# Mutations in a minibinder against a bacterial metal-sensing transcriptional repressor

The binder covered a mostly helical surface of its target, a bacterial metal-sensing transcriptional repressor. This surface combined a stretch of leucine, phenylalanine, alanine and valine side chains with several charged and polar residues. Every structure and binding outcome described here was computed, and none was measured.

Target sequence: MEIKSEVKDDLNKRLRRIEGQVRGIQNMLLEDRECRDIVTQIAAVTKAMEQVGFKMLASGLASCLQDPEKSAAEGYSLEAVEKMFLKLS

Starting binder, 81 residues: STEGMTPKELKRYEAKIARPMVVVNKISELFAEANERIKAKAHLGGEKLHKVKVREFREVLEKIKGVLAEAEAEEAATLAQ

In silico complex, binder last:
């Protein structure tokens, strides 16, 4: 499955932001910040990563529905998208 | 660069490349909303929770048919201008 350049660029931008958030968590650990503050930031990163996953999945599903012949030729199916949704959810 | 394109051709090209982002964002929102409903039912566990997840995915599929139809209608209306 090929992800459109615009979607790919957006996903990478979001992942770079998440990378910064993870480094922030590492710094909080080194500073002995309160556990509840760290857990709050972990929850934010987890949600951000979920949104990246759903956007990637949305891209795949759009391709399957708009160009089923090409998606099938690439070994990608609606069933595969469903399995990935069950994994992410 | 899009050299050699008339203003109308450029507008059509820009609409064509922007439409995938609109569709993807809309579908992503549907998945996120479905996930929130699944989280609210996490206590069911096991087979019951699995059935909820499958139902939520199928409901996203039904809603997506409308999303794609709306996107096609908007593209057609834009090209007719």

Two binder helices formed the starting interface. On helix 1, M21 and V24 lay against the target's N-terminal region, F31 met target F54, L57, A58, L61 and F85, and K39 paired with target E50. On helix 2, K53 and F57 faced the target's C-terminal region, while L61, I64 and L68 together covered target L61, L65, Q66 and L78.

Each variant was built on and compared with the template, meaning the best design up to that point. All mutations were in the binder, and target residues are identified as such.

## F31→V, K39→I and L61→Y

Predicted affinity fell sharply when F31→V, K39→I and L61→Y were combined. Of the five target residues touched by F31, valine kept only F54 and F85. Isoleucine at 39 gave up the salt bridge to target E50, and tyrosine at 61 lay against target L65 and L78 instead of L61 and L78. Hydrogen bonds from S28 and K53 to the target backbone also disappeared. Any of these changes could have contributed, and the starting design remained the template.

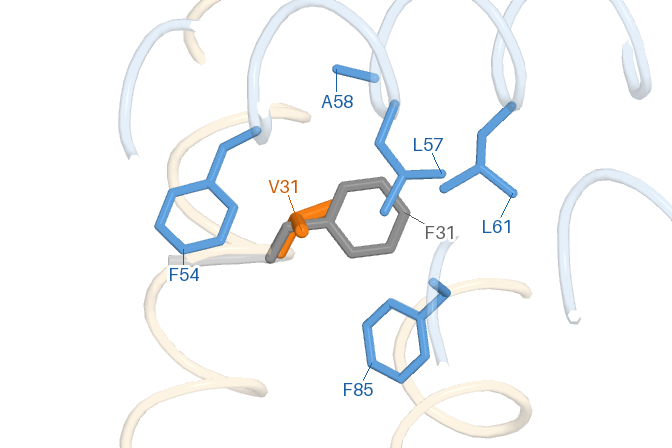
F31→V beside target F54, L57, A58, L61 and F85, with the old side chain in gray, the new one in orange and target residues in blue. Throughout, dashed lines are the polar contacts of just the one model drawn; only those that persist from model to model count as bonds in the text.

## K53→T

K53→T, on helix 2, weakened the modelled interaction. Lysine had rested against target L86 and formed a hydrogen bond to the backbone of target S89. Threonine touched target F85 and L86 but lost that bond, probably because it was too short to reach. A salt bridge between binder E36 and target K47 was also lost, and lysine was retained.

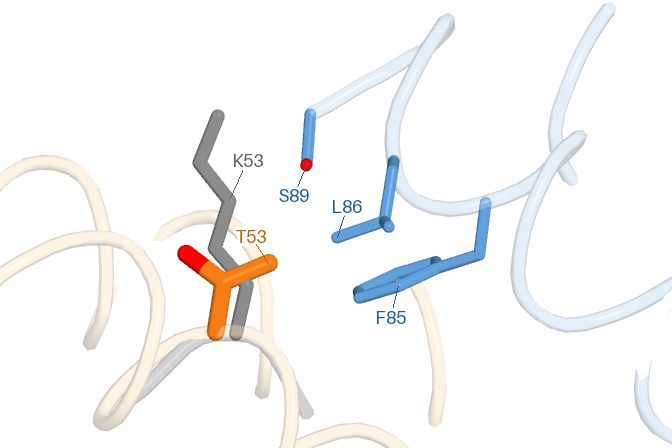
K53→T with target F85, L86 and S89.

## F31→Y, V54→P and L68→M

Together, F31→Y, V54→P and L68→M were expected to reduce affinity greatly. The binder could not be placed reliably, so its new contacts were unknown. Tyrosine would bring a hydroxyl into the nonpolar surroundings of F31, while proline could distort helix 2 even though V54 had only grazed the target. Methionine replaced a leucine that had met target L65 and Q66. The effects could not be separated, and none of the mutations was kept.

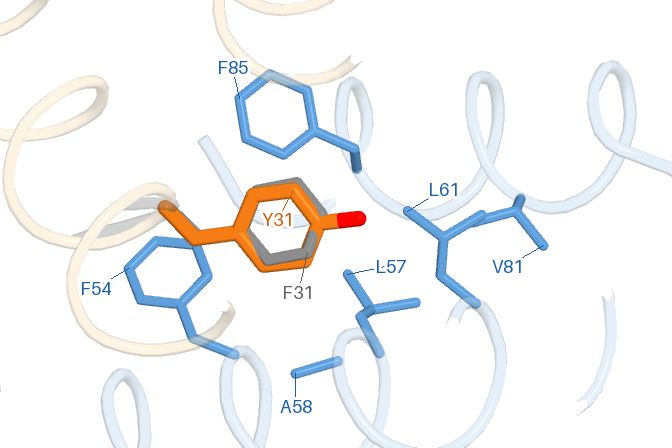
F31→Y with target F54, L57, A58, L61, V81 and F85.

## L61→V

With L61→V, predicted affinity rose. The smaller side chain on helix 2 kept both of leucine's partners, target L61 and L78, and nearby binder F57 gained contact with target L78. Valine may have let this part of the helix fit the hydrophobic surface more closely. The gain came despite loss of the salt bridge from E36 to target K47, suggesting that this pair was dispensable. The variant became the template.

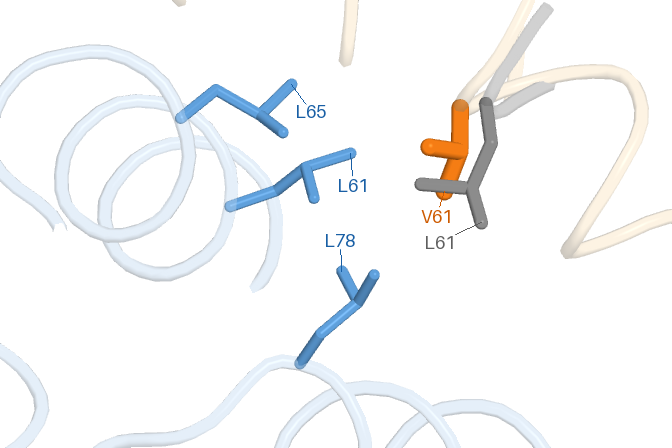
Binder L61→V with target L61, L65 and L78.

## F31→V

On its own, F31→V lowered predicted affinity. Valine again retained target F54 and F85 while losing target L57, A58 and L61, and binder V24 lost contact with target A58 and S59. New contacts from A32, F57 and V61 did not compensate. The phenyl ring apparently filled a broad hydrophobic site that valine could not span, and it was retained. The earlier triple mutant containing F31→V had fallen further, hinting that its other mutations also did harm, although the templates differed.

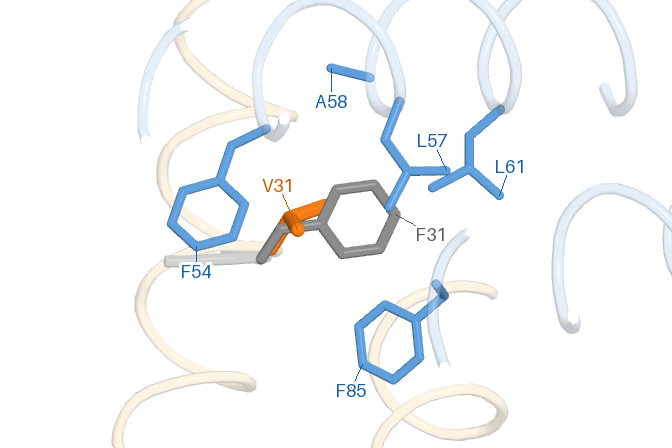
F31→V among target F54, L57, A58, L61 and F85.

## I17→Y, S28→W and K53→W

The modelled interaction became much weaker with I17→Y, S28→W and K53→W, and no dependable binding geometry emerged. In the template, I17 had only brushed target E6, whereas the small S28 sat directly against target K55. Tryptophan may have been too bulky at 28, and at 53 it removed the lysine that bonded to target S89. Neither explanation was tested separately, and the template was unchanged.

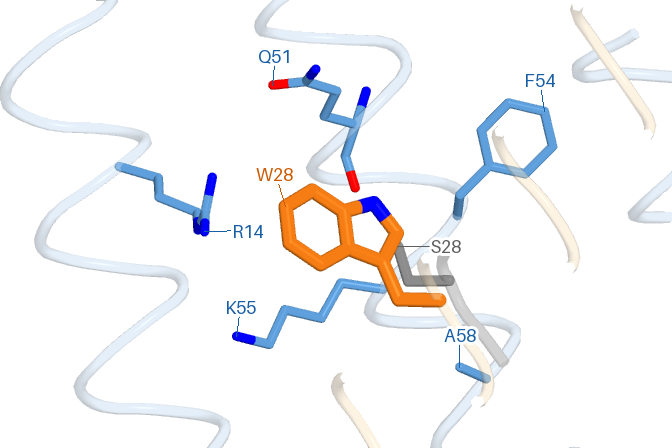
S28→W with target R14, Q51, F54, K55 and A58.

## N25→D

N25→D left predicted affinity about the same. On helix 1, asparagine's hydrogen bond to target K55 gave way to a salt bridge from aspartate. Pairing charges requires them to shed some bound water, a cost that may have cancelled the added attraction. The mutation was not carried forward.

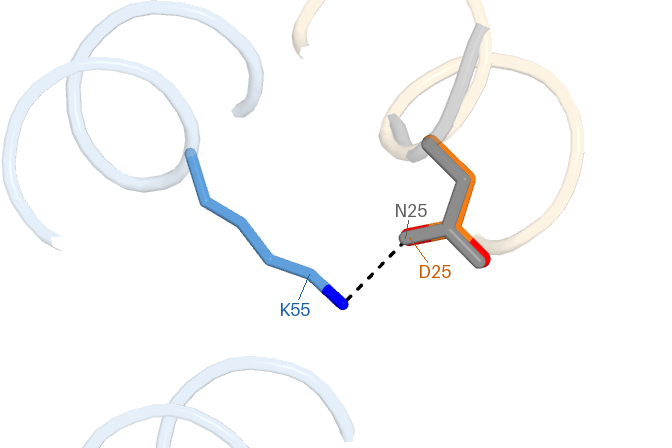
N25→D beside target K55.

## I64→A

I64→A strengthened the modelled interaction. Isoleucine had touched target L65 in the template, whereas alanine touched target L61. On the other helix, A32 gained contact with target F54 while V24 and I27 each lost a contact. These shifts suggested that a smaller side chain on helix 2 allowed the binder to settle differently against the target. The new template carried both V61 and A64.

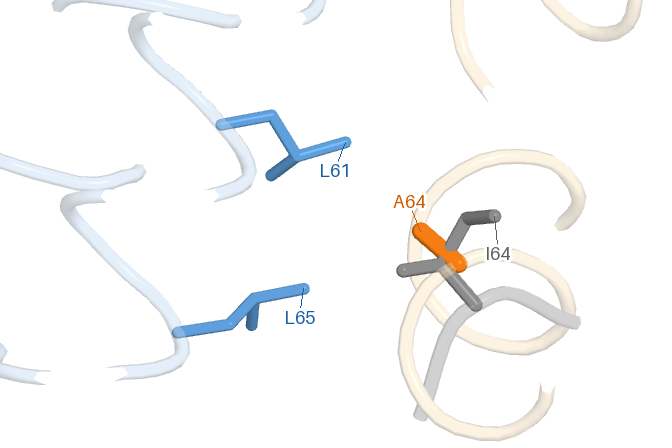
I64→A with target L61 and L65.

## V24→S

Little change in affinity was predicted for V24→S. Valine, on helix 1, had lain against target V7, K55 and S59. Serine exchanged that packing for a hydrogen bond to target K55, while S28 lost its bond to the backbone of the same residue and I17 gained contact with target E6. Gains and losses appeared to balance, and valine stayed.

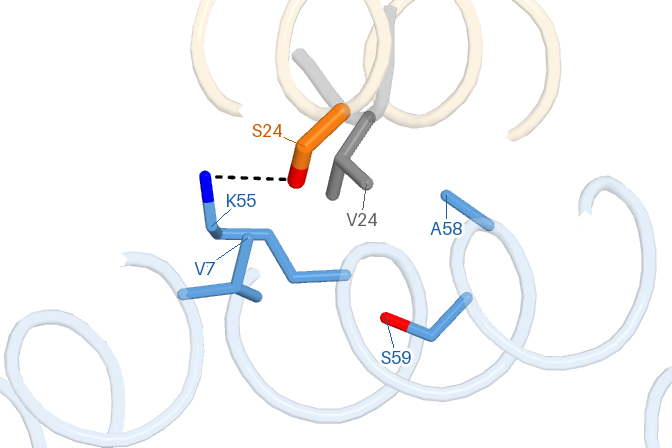
V24→S with target V7, K55, A58 and S59.

## A64→Y

A64→Y was expected to reduce affinity. Alanine had touched only target L61, whereas tyrosine also reached target A62 and L65 and formed a hydrogen bond to target Q66. However, V61 lost contact with target L78, and binder K65 and L68 both lost target L65. The large ring probably propped helix 2 away from the surface, an interpretation consistent with alanine also outperforming isoleucine. The template kept A64.

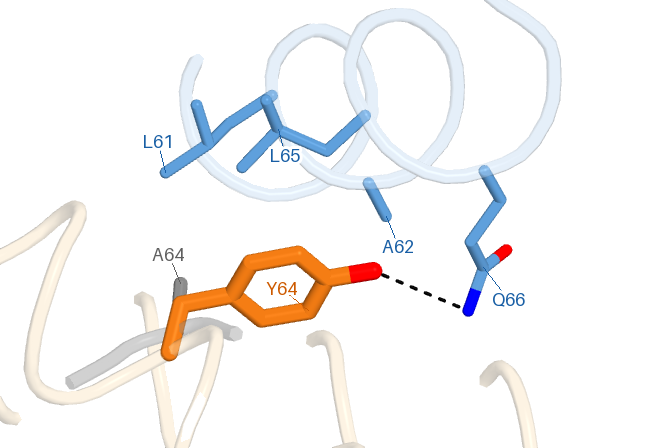
A64→Y with target L61, A62, L65 and Q66.

## A34→I, V54→D and F57→K

A large fall in predicted affinity followed A34→I, V54→D and F57→K. F57 had covered target L78, V81, E82 and F85, but lysine kept only the glutamate. Aspartate at 54 made no lasting contact and put a negative charge near target E82. Isoleucine at 34 gained packing against target F85, while S28 and K53 lost their hydrogen bonds to the target backbone. Removal of the aromatic ring was a plausible cause, although this variant did not isolate it. All three mutations were dropped.

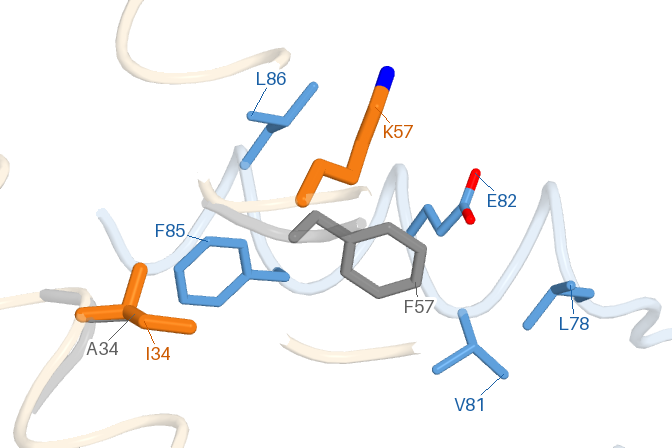
F57→K and A34→I with target L78, V81, E82, F85 and L86.

## K16→G

The modelled interaction was essentially unchanged by K16→G. This helix 1 lysine had no persistent partner on the target, and glycine came only into marginal contact with target E6. There appeared to be little at the interface to gain or lose, and the variant did not replace the template.

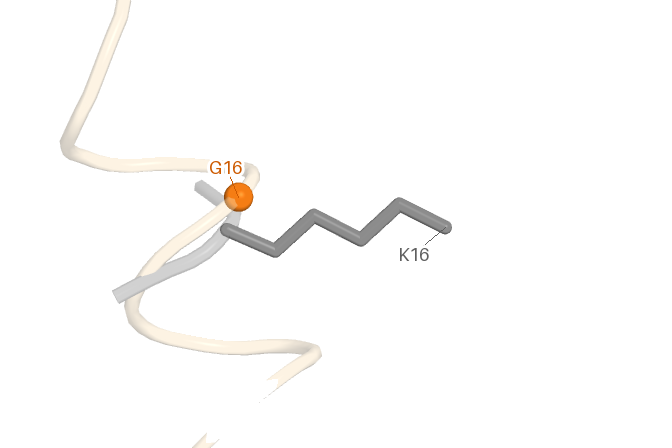
K16→G, with no target residue close enough to be drawn.

## F57→E

F57→E alone caused a steep drop in predicted affinity, and the complex could no longer be modelled with confidence. Phenylalanine had packed against target L78, V81, E82 and F85. Glutamate would place a charge among those largely nonpolar side chains and could also be repelled by target E82. The result supported a need for hydrophobic bulk at 57, in line with the variant containing F57→K. Phenylalanine was retained.

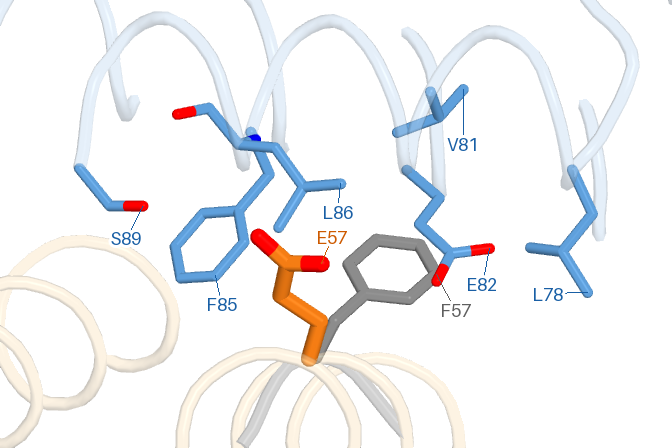
F57→E laid onto the template's pose, with target L78, V81, E82, F85, L86 and S89.

## K16→G, P20→D and V54→I

The combination of K16→G, P20→D and V54→I was expected to enhance affinity. Proline at 20 had touched target K4, and aspartate added a salt bridge to it, although it also lay against the like-charged target E6. Removing proline may additionally have favored helix 1. Isoleucine at 54 packed against target E82 and L86, which valine had scarcely reached. Elsewhere, I17 gained contact with target E6 and H50 with target L86.

Because K16→G had been neutral alone, the gain probably came from P20→D, V54→I or both. All three mutations entered the template.

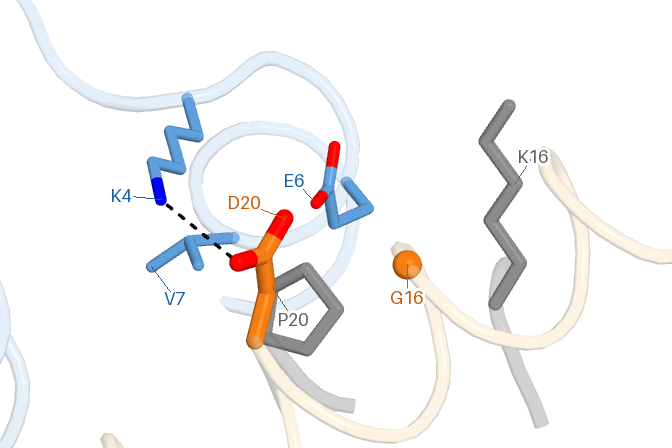
P20→D and K16→G with target K4, E6 and V7.

## E72→Q

Predicted affinity held about level with E72→Q. Glutamate on helix 2 had only skimmed target Q66, and glutamine made no consistent contact. The charge at this peripheral position seemed to matter little, and the mutation was not adopted.

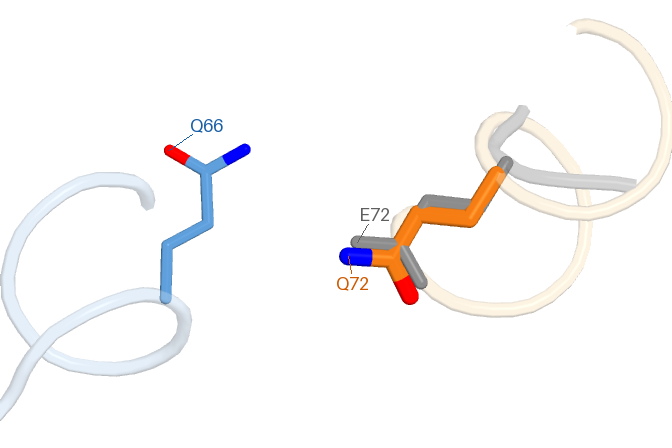
E72→Q near target Q66.

## L30→E

L30→E made no appreciable difference to the modelled interaction. Neither side chain maintained contact with the target, although a hydrogen bond between N35 and target E50 was lost. Despite adjoining F31 on helix 1, position 30 probably tolerated a charge because it lay outside the interface. The template kept leucine.

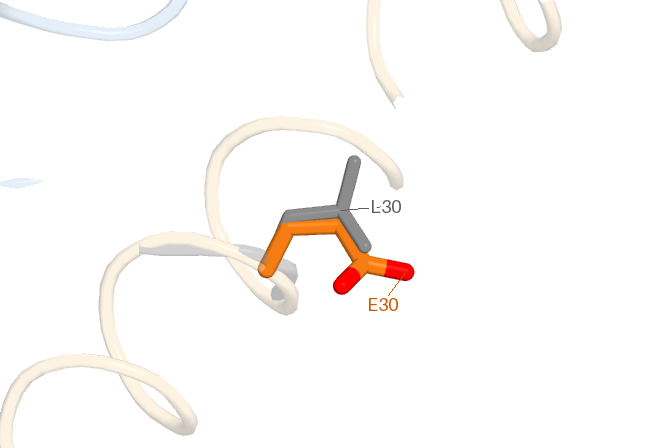
L30→E, with no target residue near enough to be shown.

## The final design and what the target favored

The best design carried K16→G, P20→D, V54→I, L61→V and I64→A. Its predicted affinity was far higher than that of the starting binder, and its interface was modelled with confidence.

Final sequence: STEGMTPKELKRYEAGIARDMVVVNKISELFAEANERIKAKAHLGGEKLHKVKIREFREVVEKAKGVLAEAEAEEAATLAQ

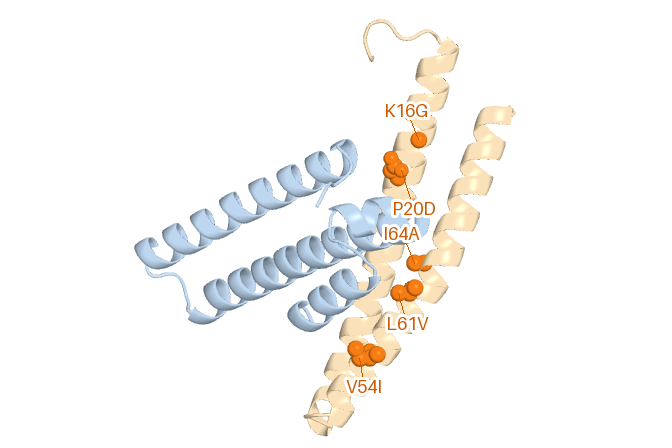
The final complex, with the target in pale blue, the binder in pale orange and side chains that differ from the start as orange spheres.

The predictions favored two aromatic anchors on the binder: F31 against target F54, L57, A58, L61 and F85, and F57 against target V81, E82 and F85. Beside them, helix 2 did best with compact nonpolar residues, valine at 61 and alanine at 64. Lysine at 53, which reached the backbone of target S89, was preferred to threonine. Aspartate at 20 facing target K4 and isoleucine at 54 facing target E82 and L86 were favored as part of a group, with their separate contributions unresolved. Positions 16, 24, 25, 30 and 72 tolerated the single mutations tried without clear benefit.

The predictions argued against shrinking F31, placing a charge at 57, shortening K53 or adding bulk at 64. Tryptophan at 28, tyrosine at 31 or 61, and proline or aspartate at 54 were also suspect, but appeared only in combinations. Overall, the modelled target favored a binder that filled its hydrophobic surface with two phenyl rings and kept the side chains at 61 and 64 small.